The target is the UPF0235 protein KGQ41_04505 from an Alphaproteobacteria bacterium.

Target sequence: MGDYLSISGNTATLRIRLTPKAAKNGIGGTFTDEKGNVWLKASVTAVPEKGRANEALIELLSKTFKIRKTAITLASGETDRHKIFKISDIDEAATVRMRAPASAS

Starting nanobody, numbered sequentially along the chain: EVQLQESGGGLVQAGGSLRLSCAASGSSISGYYVGWYRQAPGKQREVVAVINPDGTAVYVDSVKGRFTISRDNAKNTVYLQMNSLKPEDTAVYYCNVHSYGLGGSEEWGKGTLVTVSS

Here is the predicted structure of the unmutated complex.
Amino acid sequence: MGDYLSISGNTATLRIRLTPKAAKNGIGGTFTDEKGNVWLKASVTAVPEKGRANEALIELLSKTFKIRKTAITLASGETDRHKIFKISDIDEAATVRMRAPASAS
Amino acid sequence: EVQLQESGGGLVQAGGSLRLSCAASGSSISGYYVGWYRQAPGKQREVVAVINPDGTAVYVDSVKGRFTISRDNAKNTVYLQMNSLKPEDTAVYYCNVHSYGLGGSEEWGKGTLVTVSS
């Protein structure tokens, strides 16, 4: 429960499974891959070309969790639907917001 | 467009209880995440609890075990039951709704003051 989010000090690692070209932008629900890793599902309407889906995803994360875009760094998965972000300077309030969508279907 | 109105604030002695209500109008909030936030004098507004559309709740550590967020979708209303109140719980309490997404709506209530005296 919450494997998609891990906290070390003021830094979070956030595992996202992105669906680009979706009907709407959204965050919610989880996906467990074949290795047992848990990913928070996100969707964006942007196409997965020229980094547009990644930019839309960062915007969505920033607005949803109330985190500055400059604190959100894509650490891996630039061309992969399974993306890992590093988020700096998080506090308990941000952590609560990031854990709330795990239960949404 | 959802409009939110909080109620239930007031003055209470430490150890007491209050129940806050957040009544929504204009549209159903059944598909929204609803949060309670608070802002103490001289501090930034902070999240207290969030309840998702299926009723699952998440709390900050300082209120766990004392506060319970709940929703009644038939009444289009969300509640915050606050027990074992402490002076540090003194704040203006706001409810907030949003759908997690760009282009989704986020709406805030006007707030209700809770004062906890020692």
């Amino acid at each position: 429960m919450g494997d998609y989010l891990s906290i070390s000090g003021n830094t979070a690692t956030l595992r996202i499974r992105l669906t680009p070209k979706a009907a709407k932008n959204g965050i919610g629900g989880t996906f467990t891959d074949e290795k047992g890793n848990v990913w928070l599902k996100a969707s964006v309407t942007a196409v997965p070309e020229k980094g547009r889906a990644n930019e839309a995803l960062i915007e969505l994360l920033s607005k949803t969790f109330k985190i500055r875009k400059t604190a959100i760094t894509l650490a891996s998965g630039e061309t992969d639907r399974h993306k890992i972000f590093k988020i700096s300077d998080i506090d308990e309030a941000a952590t609560v917001r990031m854990r709330a969508p795990a239960s949404a279907s | 467009e959802v409009q939110l109105q909080e109620s239930g604030g007031g003055l209470v002695q430490a150890g007491g209880s209050l129940r806050l209500s957040c009544a929504a109008s204009g549209s159903s909030i059944s598909g929204y995440y609803v949060g309670w936030y608070r802002q103490a004098p001289g501090k930034q507004r902070e999240v207290v609890a969030v309840i998702n559309p299926d009723g699952t709740a998440v709390y900050v550590d300082s209120v766990k075990g004392r506060f319970t967020i709940s929703r009644d979708n038939a009444k289009n209303t969300v509640y915050l039951q606050m027990n074992s109140l402490k002076p540090e719980d003194t704040a203006v309490y706001y409810c907030n709704v949003h759908s997690y997404g760009l282009g989704g709506s986020e709406e805030w209530g006007k707030g209700t003051l809770v004062t906890v005296s020692s």

All structures and binding effects described here come from computational prediction, not from laboratory measurement.

In the first step, with the starting design as the parent, H98W lowers predicted affinity for the target. The change replaces a CDR3 histidine with a larger, more hydrophobic ring system. Neither design settles into a reliable binding mode, so no contact can account for the difference, and the change is dropped.

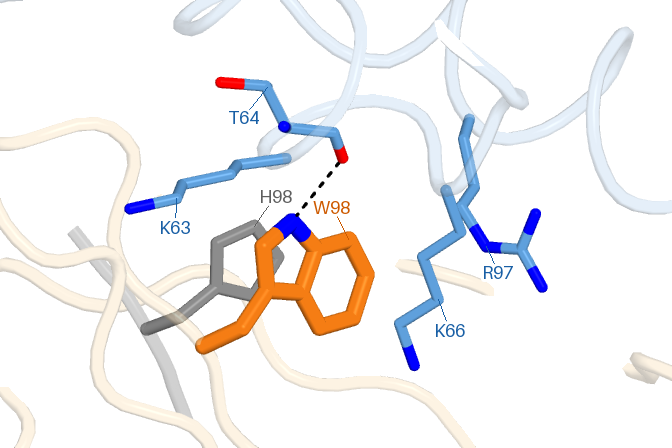
H98W beside target Lys63, Thr64, Lys66 and Arg97, with the old side chain in gray, the new one in orange and target residues in blue. Each close-up shows one of several predicted models, with close polar atoms joined by dashes; the description keeps to bonds found in a majority of the models.

The modelled grip of the T56F variant on the target tightens greatly. Whereas the parent has no dependable placement, the variant docks with its CDR2 Phe56 against Ala102, in the target's C-terminal loop. A broad aromatic face can cover a small nonpolar side chain more fully than threonine can, which plausibly anchors the complex. This variant becomes the parent.

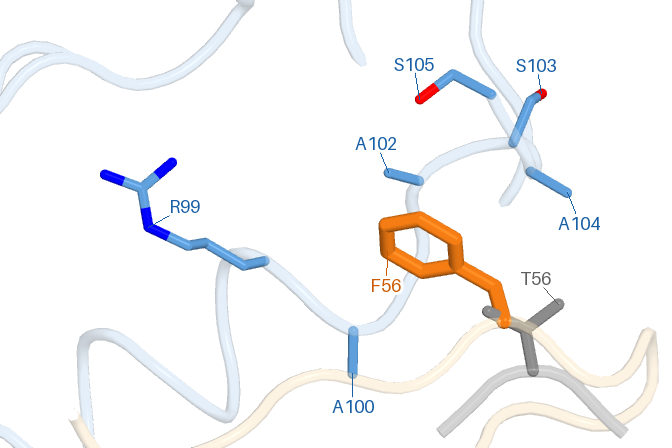
T56F near target Arg99, Ala100 and Ala102 to Ser105.

With G104Y in place, the target is predicted to be engaged worse than by the parent. Gly104 in CDR3 has no persistent contact, and the tyrosine only grazes target Lys63 and Lys66. The ring may gain too little here to offset the loss of glycine's backbone freedom, and it is not kept.

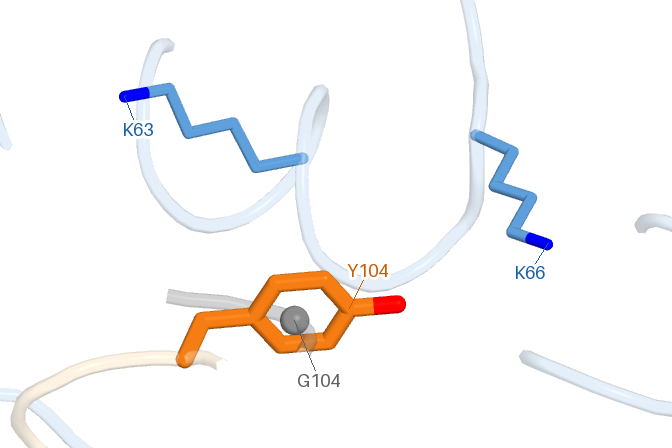
G104Y with target Lys63 and Lys66.

Relative to the parent, Y33N sharply lowers predicted affinity. Tyr33 in CDR1 rests on target Ala100 and Pro101, whereas the asparagine variant has no reliable pose. Aromatic rings pack well on proline, and a short polar amide is probably a poor substitute on this nonpolar patch.

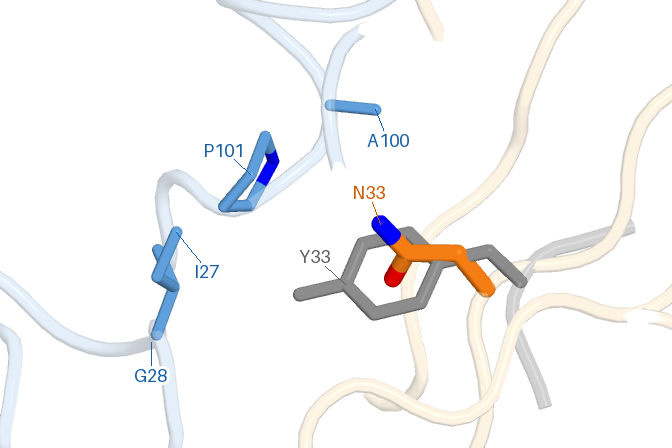
Y33N with target Ile27, Gly28, Ala100 and Pro101.

The computed grip of the Y33F variant loosens. Phenylalanine preserves the packing on target Ala100 and Pro101, and the penalty is smaller than with asparagine, consistent with the ring doing most of the work. The contacts do not explain why removing the hydroxyl costs anything. The parent retains Tyr33.

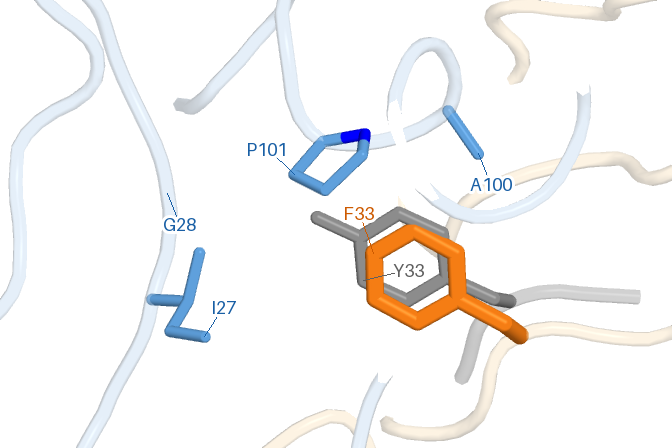
Y33F with target Ile27, Gly28, Ala100 and Pro101.

With E106Q in place, modelled engagement is far worse than for the parent. Glu106 in CDR3 forms a salt bridge with target Lys66. Glutamine has nearly the same shape but no charge, and the variant cannot be placed with confidence, suggesting that the charge pair helps fix the binder's position.

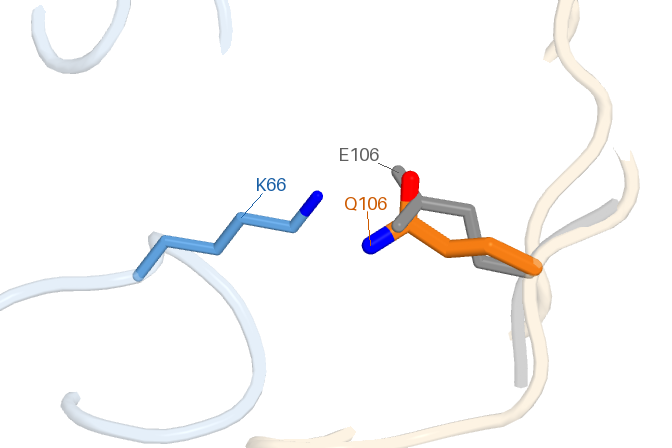
E106Q and target Lys66, with the variant laid onto the parent's pose.

Against the same parent, F56S greatly lowers predicted affinity. The binder's ring no longer covers target Ala102, and no dependable binding mode remains. Serine resembles the original threonine in being small and hydroxylated, and both appear to offer too little nonpolar surface at this position.

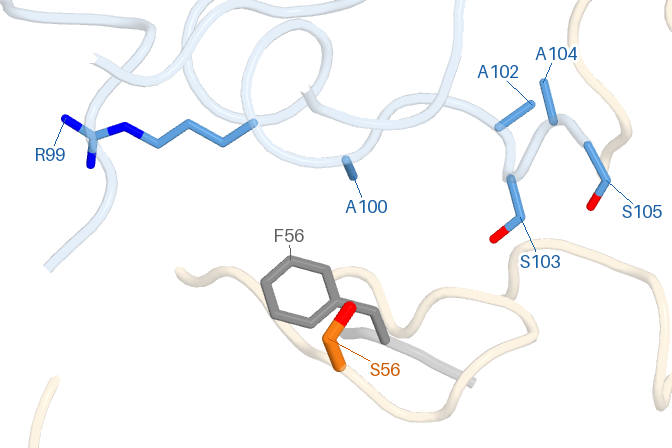
F56S near target Arg99, Ala100 and Ala102 to Ser105.

The predicted grip of the Y33F/V34M/D54N/F56N variant loosens markedly. In the parent, Val34 and Asp54 make no lasting target contact, while Tyr33 lies on target Ala100 and Pro101 and Phe56 on target Ala102. The variant has no reliable pose. Loss of the Phe56 ring is a plausible contributor, given the serine result, but the changes cannot be separated.

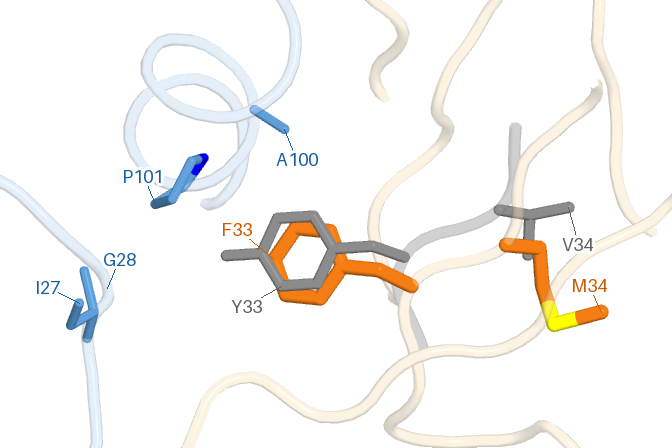
The Y33F and V34M changes, with target Ile27, Gly28, Ala100 and Pro101.

With E106Y in place, the target is predicted to be engaged far worse than by the parent. The salt bridge to target Lys66 is forfeited, and the docking again becomes uncertain. Although an aromatic ring can in principle interact with lysine, both neutral replacements point to a need for the carboxylate.

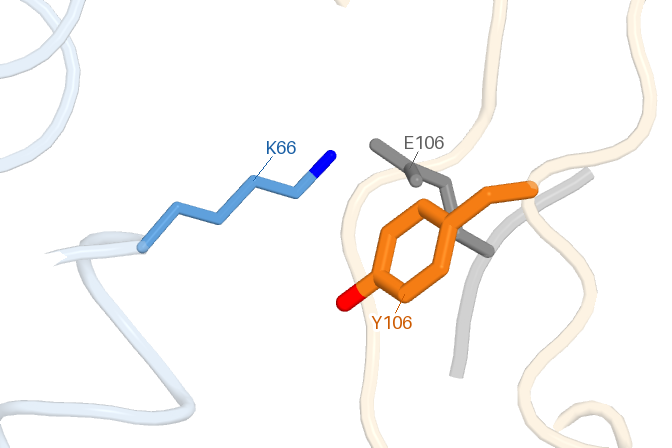
E106Y and target Lys66, with the variant superposed on the parent's pose.

Taking the parent as the baseline, V58L strongly lowers computed affinity. Val58 in CDR2 sits against Val96, Arg99 and Ala100 on a target helix, and the leucine variant has no well-defined placement. Since both residues are hydrophobic, the likely issue is shape: leucine is longer and branches farther from the backbone.

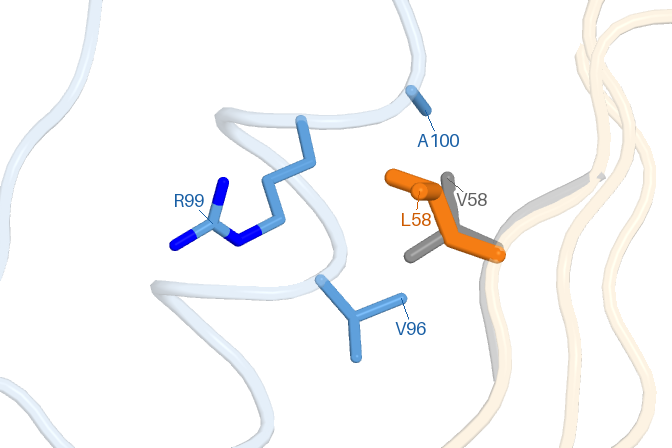
V58L with target Val96, Arg99 and Ala100, the variant being laid onto the parent's pose.

The modelled grip of the F56L variant loosens greatly. The packing of Phe56 on target Ala102 gives way to an unresolved binding mode. Hydrophobicity alone therefore seems insufficient, and the size or flatness of the phenyl ring probably matters.

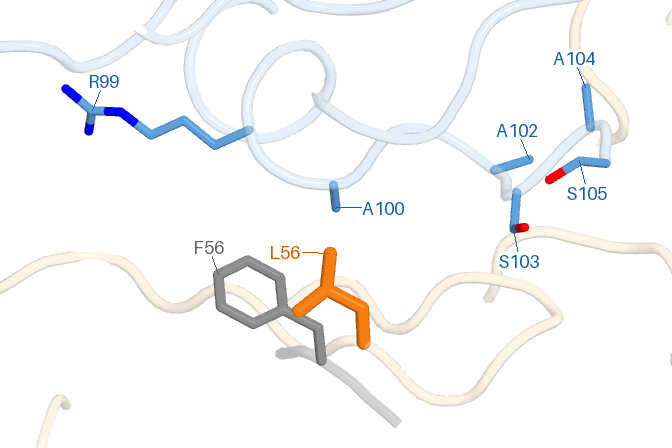
F56L near target Arg99, Ala100 and Ala102 to Ser105.

With Y100T in place, predicted engagement is worse than for the parent. Tyr100 in CDR3 packs against target Thr64, Phe65 and Pro101 and hydrogen bonds to the backbone of target Arg97. Threonine merely brushes target Leu60 and Thr64, apparently lacking the reach to replace either the packing or the bond. The T56F design remains the parent.

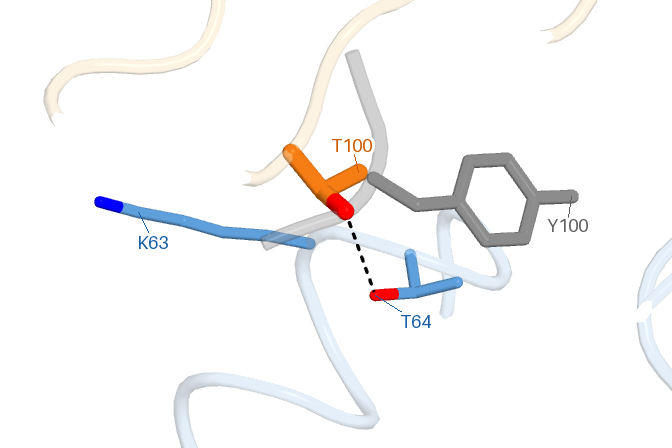
Y100T with target Lys63 and Thr64, the parent being laid onto the new pose.

Compared with the parent, G31D/Y33F/D54A/H98W raises predicted affinity. Trp98, replacing a histidine with no stable contact, packs on target Thr64, Lys66 and Arg97 and hydrogen bonds to the Thr64 backbone. Phe33 adds target Thr64 to the existing Ala100 and Pro101 contacts, and Ala54 reaches target Ser105, with which Asp54 had no steady contact. Position 31 still has no steady partner.

Elsewhere, binder Tyr37 gains a hydrogen bond to target Arg97, Asn52 gains one to the backbone of target Ser103, and Phe56 extends onto target Ala100. Binder Tyr100 leaves target Phe65, and binder Asp61 loses both a backbone hydrogen bond to target Glu92 and its like-charge proximity to that residue. Y33F and H98W were each unfavorable alone in earlier backgrounds, so context appears to matter, and no single change can be credited. All four pass into the new parent.

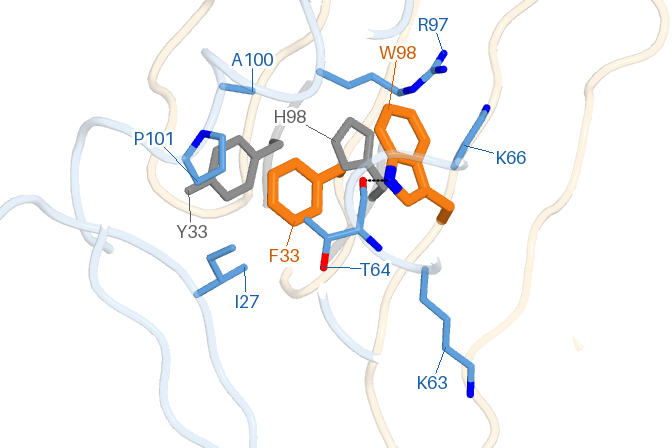
The Y33F and H98W changes, with target Ile27, Lys63, Thr64, Lys66, Arg97, Ala100 and Pro101.

The computed grip of the V58Q variant loosens sharply. Glutamine still meets target Arg99 and Ala100 but gives up Val96. Binder Ala54 also leaves target Ser105, while binder Tyr100 picks up target Asn25. Together with the leucine result, this suggests that the helix surface prefers a compact nonpolar residue to a longer one, polar or not.

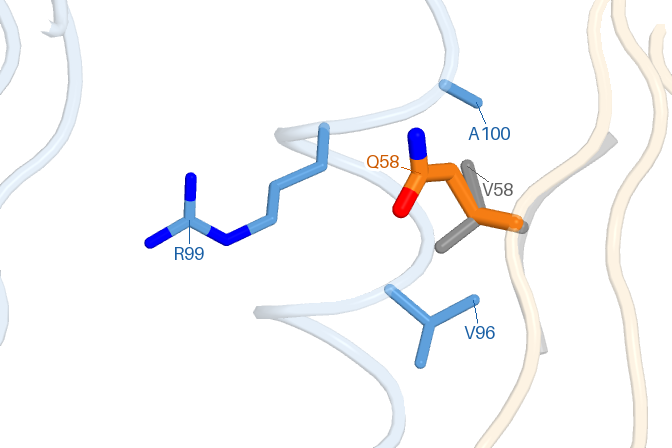
V58Q with target Val96, Arg99 and Ala100.

With G104Y in place, the target is predicted to be engaged better than by the current parent. Where glycine had no steady contact, Tyr104 now packs on target Lys63, whose long aliphatic stem suits an aromatic face. Binder Tyr100 shifts from target Gly26, Ile27 and Thr64 to Asn25, Glu59 and Lys63. The same change was unfavorable earlier, when it only skimmed the lysines, so the intervening substitutions may have positioned CDR3 to use the ring. The variant becomes the parent.

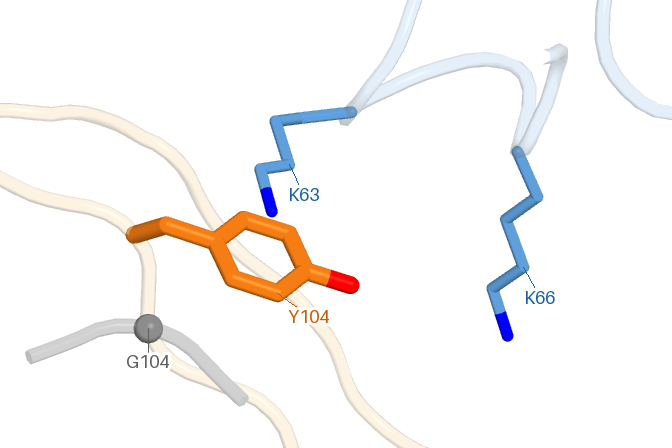
G104Y in the updated parent, with target Lys63 and Lys66.

Relative to this parent, F33Y/V34M/F56N/Y104G greatly lowers predicted affinity. Tyr33 keeps target Thr64 and Pro101 but not Ala100, and Asn56 keeps target Ser103 but neither Ala100 nor Ala102. Gly104 hardly reaches target Lys63, and position 34 remains without a steady contact. Binder Val50 also loses target Ala100, and the Gly101 backbone loses its hydrogen bonds to target Asn25. A new bond from binder Tyr100 to that asparagine and packing of binder Glu106 on target Lys66 evidently do not compensate. Uncovering target Ala100 may be costly, but no individual change is isolated.

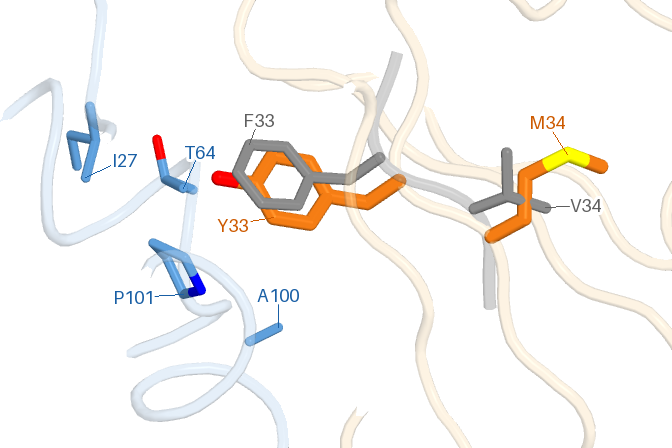
The F33Y and V34M changes, with target Ile27, Thr64, Ala100 and Pro101.

The modelled grip of the Y104L variant loosens markedly. Leucine does not maintain the tyrosine's packing on target Lys63, and the backbone hydrogen bonds from binder Gly101 to target Asn25 disappear. Those bonds were also lost in the preceding variant lacking Tyr104, so the ring may support the neighboring CDR3 conformation as well as making its own contact.

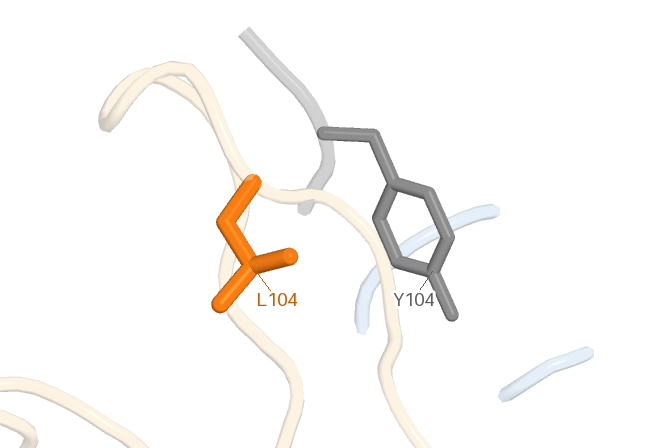
Y104L with the parent laid onto the new pose, where no target residue is close enough to be drawn.

With D31E in place, the target is predicted to be engaged about as well as by the parent. Both acidic side chains make only glancing contact with target Lys24. This CDR1 position lies at the edge of the interface, where an extra methylene seems to matter little, and Asp31 is retained.

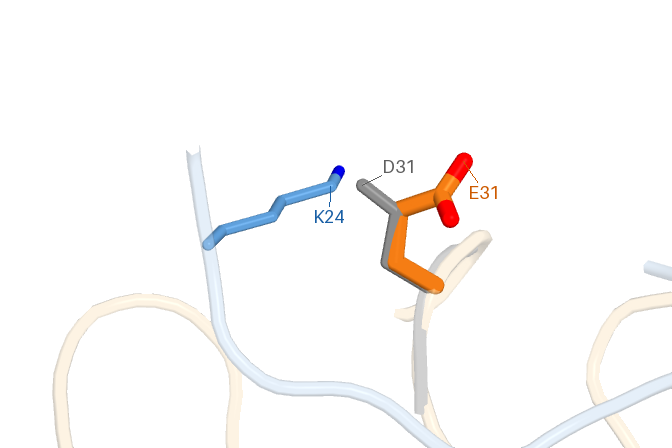
D31E with target Lys24.

With the parent as the baseline, G101T lowers computed affinity. Gly101 in CDR3 uses its backbone to hydrogen bond with target Asn25, including to that residue's own backbone, whereas Thr101 has no persistent contact. A β-branched side chain probably hinders the close approach or loop geometry that glycine allows, and the change is dropped.

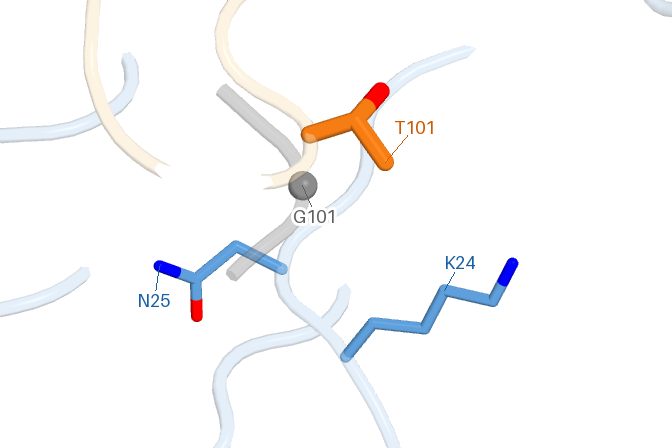
G101T with target Lys24 and Asn25.

The best design overall is G31D/Y33F/D54A/T56F/H98W/G104Y. It is predicted to bind far better than the starting nanobody and has a confidently modelled interface.

Final sequence: EVQLQESGGGLVQAGGSLRLSCAASGSSISDYFVGWYRQAPGKQREVVAVINPAGFAVYVDSVKGRFTISRDNAKNTVYLQMNSLKPEDTAVYYCNVWSYGLGYSEEWGKGTLVTVSS

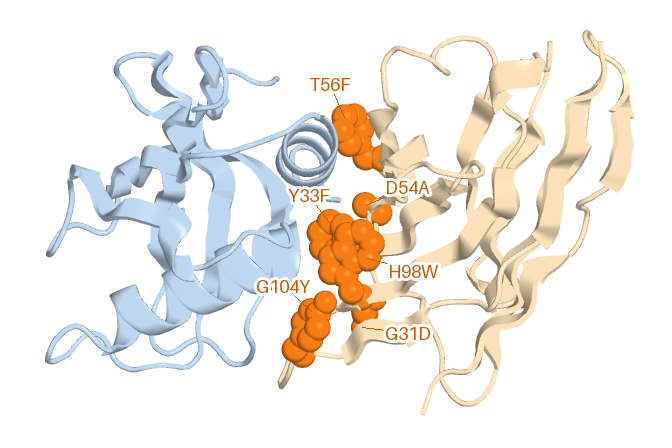
The whole final complex, with the target in pale blue, the binder in pale orange and side chains that differ from the start as orange spheres.

The predictions favor a binder that covers the target's C-terminal helix and loop with closely fitting nonpolar side chains. Phe56 lies over target Ala100, Ala102 and Ser103, compact Val58 fits against target Val96, Arg99 and Ala100, and an aromatic residue at position 33 covers target Thr64, Ala100 and Pro101. Binder Val47 and Val50 extend this surface, while Tyr37 and Asn52 add hydrogen bonds to target Arg97 and the target backbone, respectively.

Around the target helix bearing Lys63 and Thr64, the predictions favor large aromatic residues in CDR3: Tyr100, together with Trp98 and Tyr104, although Trp98 appears in an improved design only alongside other changes and the benefit of Tyr104 depends on the background. They also favor a negative charge at binder position 106 opposite target Lys66, and glycine at position 101 for backbone bonding to target Asn25. Binder position 31 accepts either acidic residue. The changes to avoid, by these predictions, are removing the ring at binder positions 33, 56 or 100, or at 104 once it packs on the target, lengthening Val58, neutralizing Glu106 and placing a branched side chain at position 101.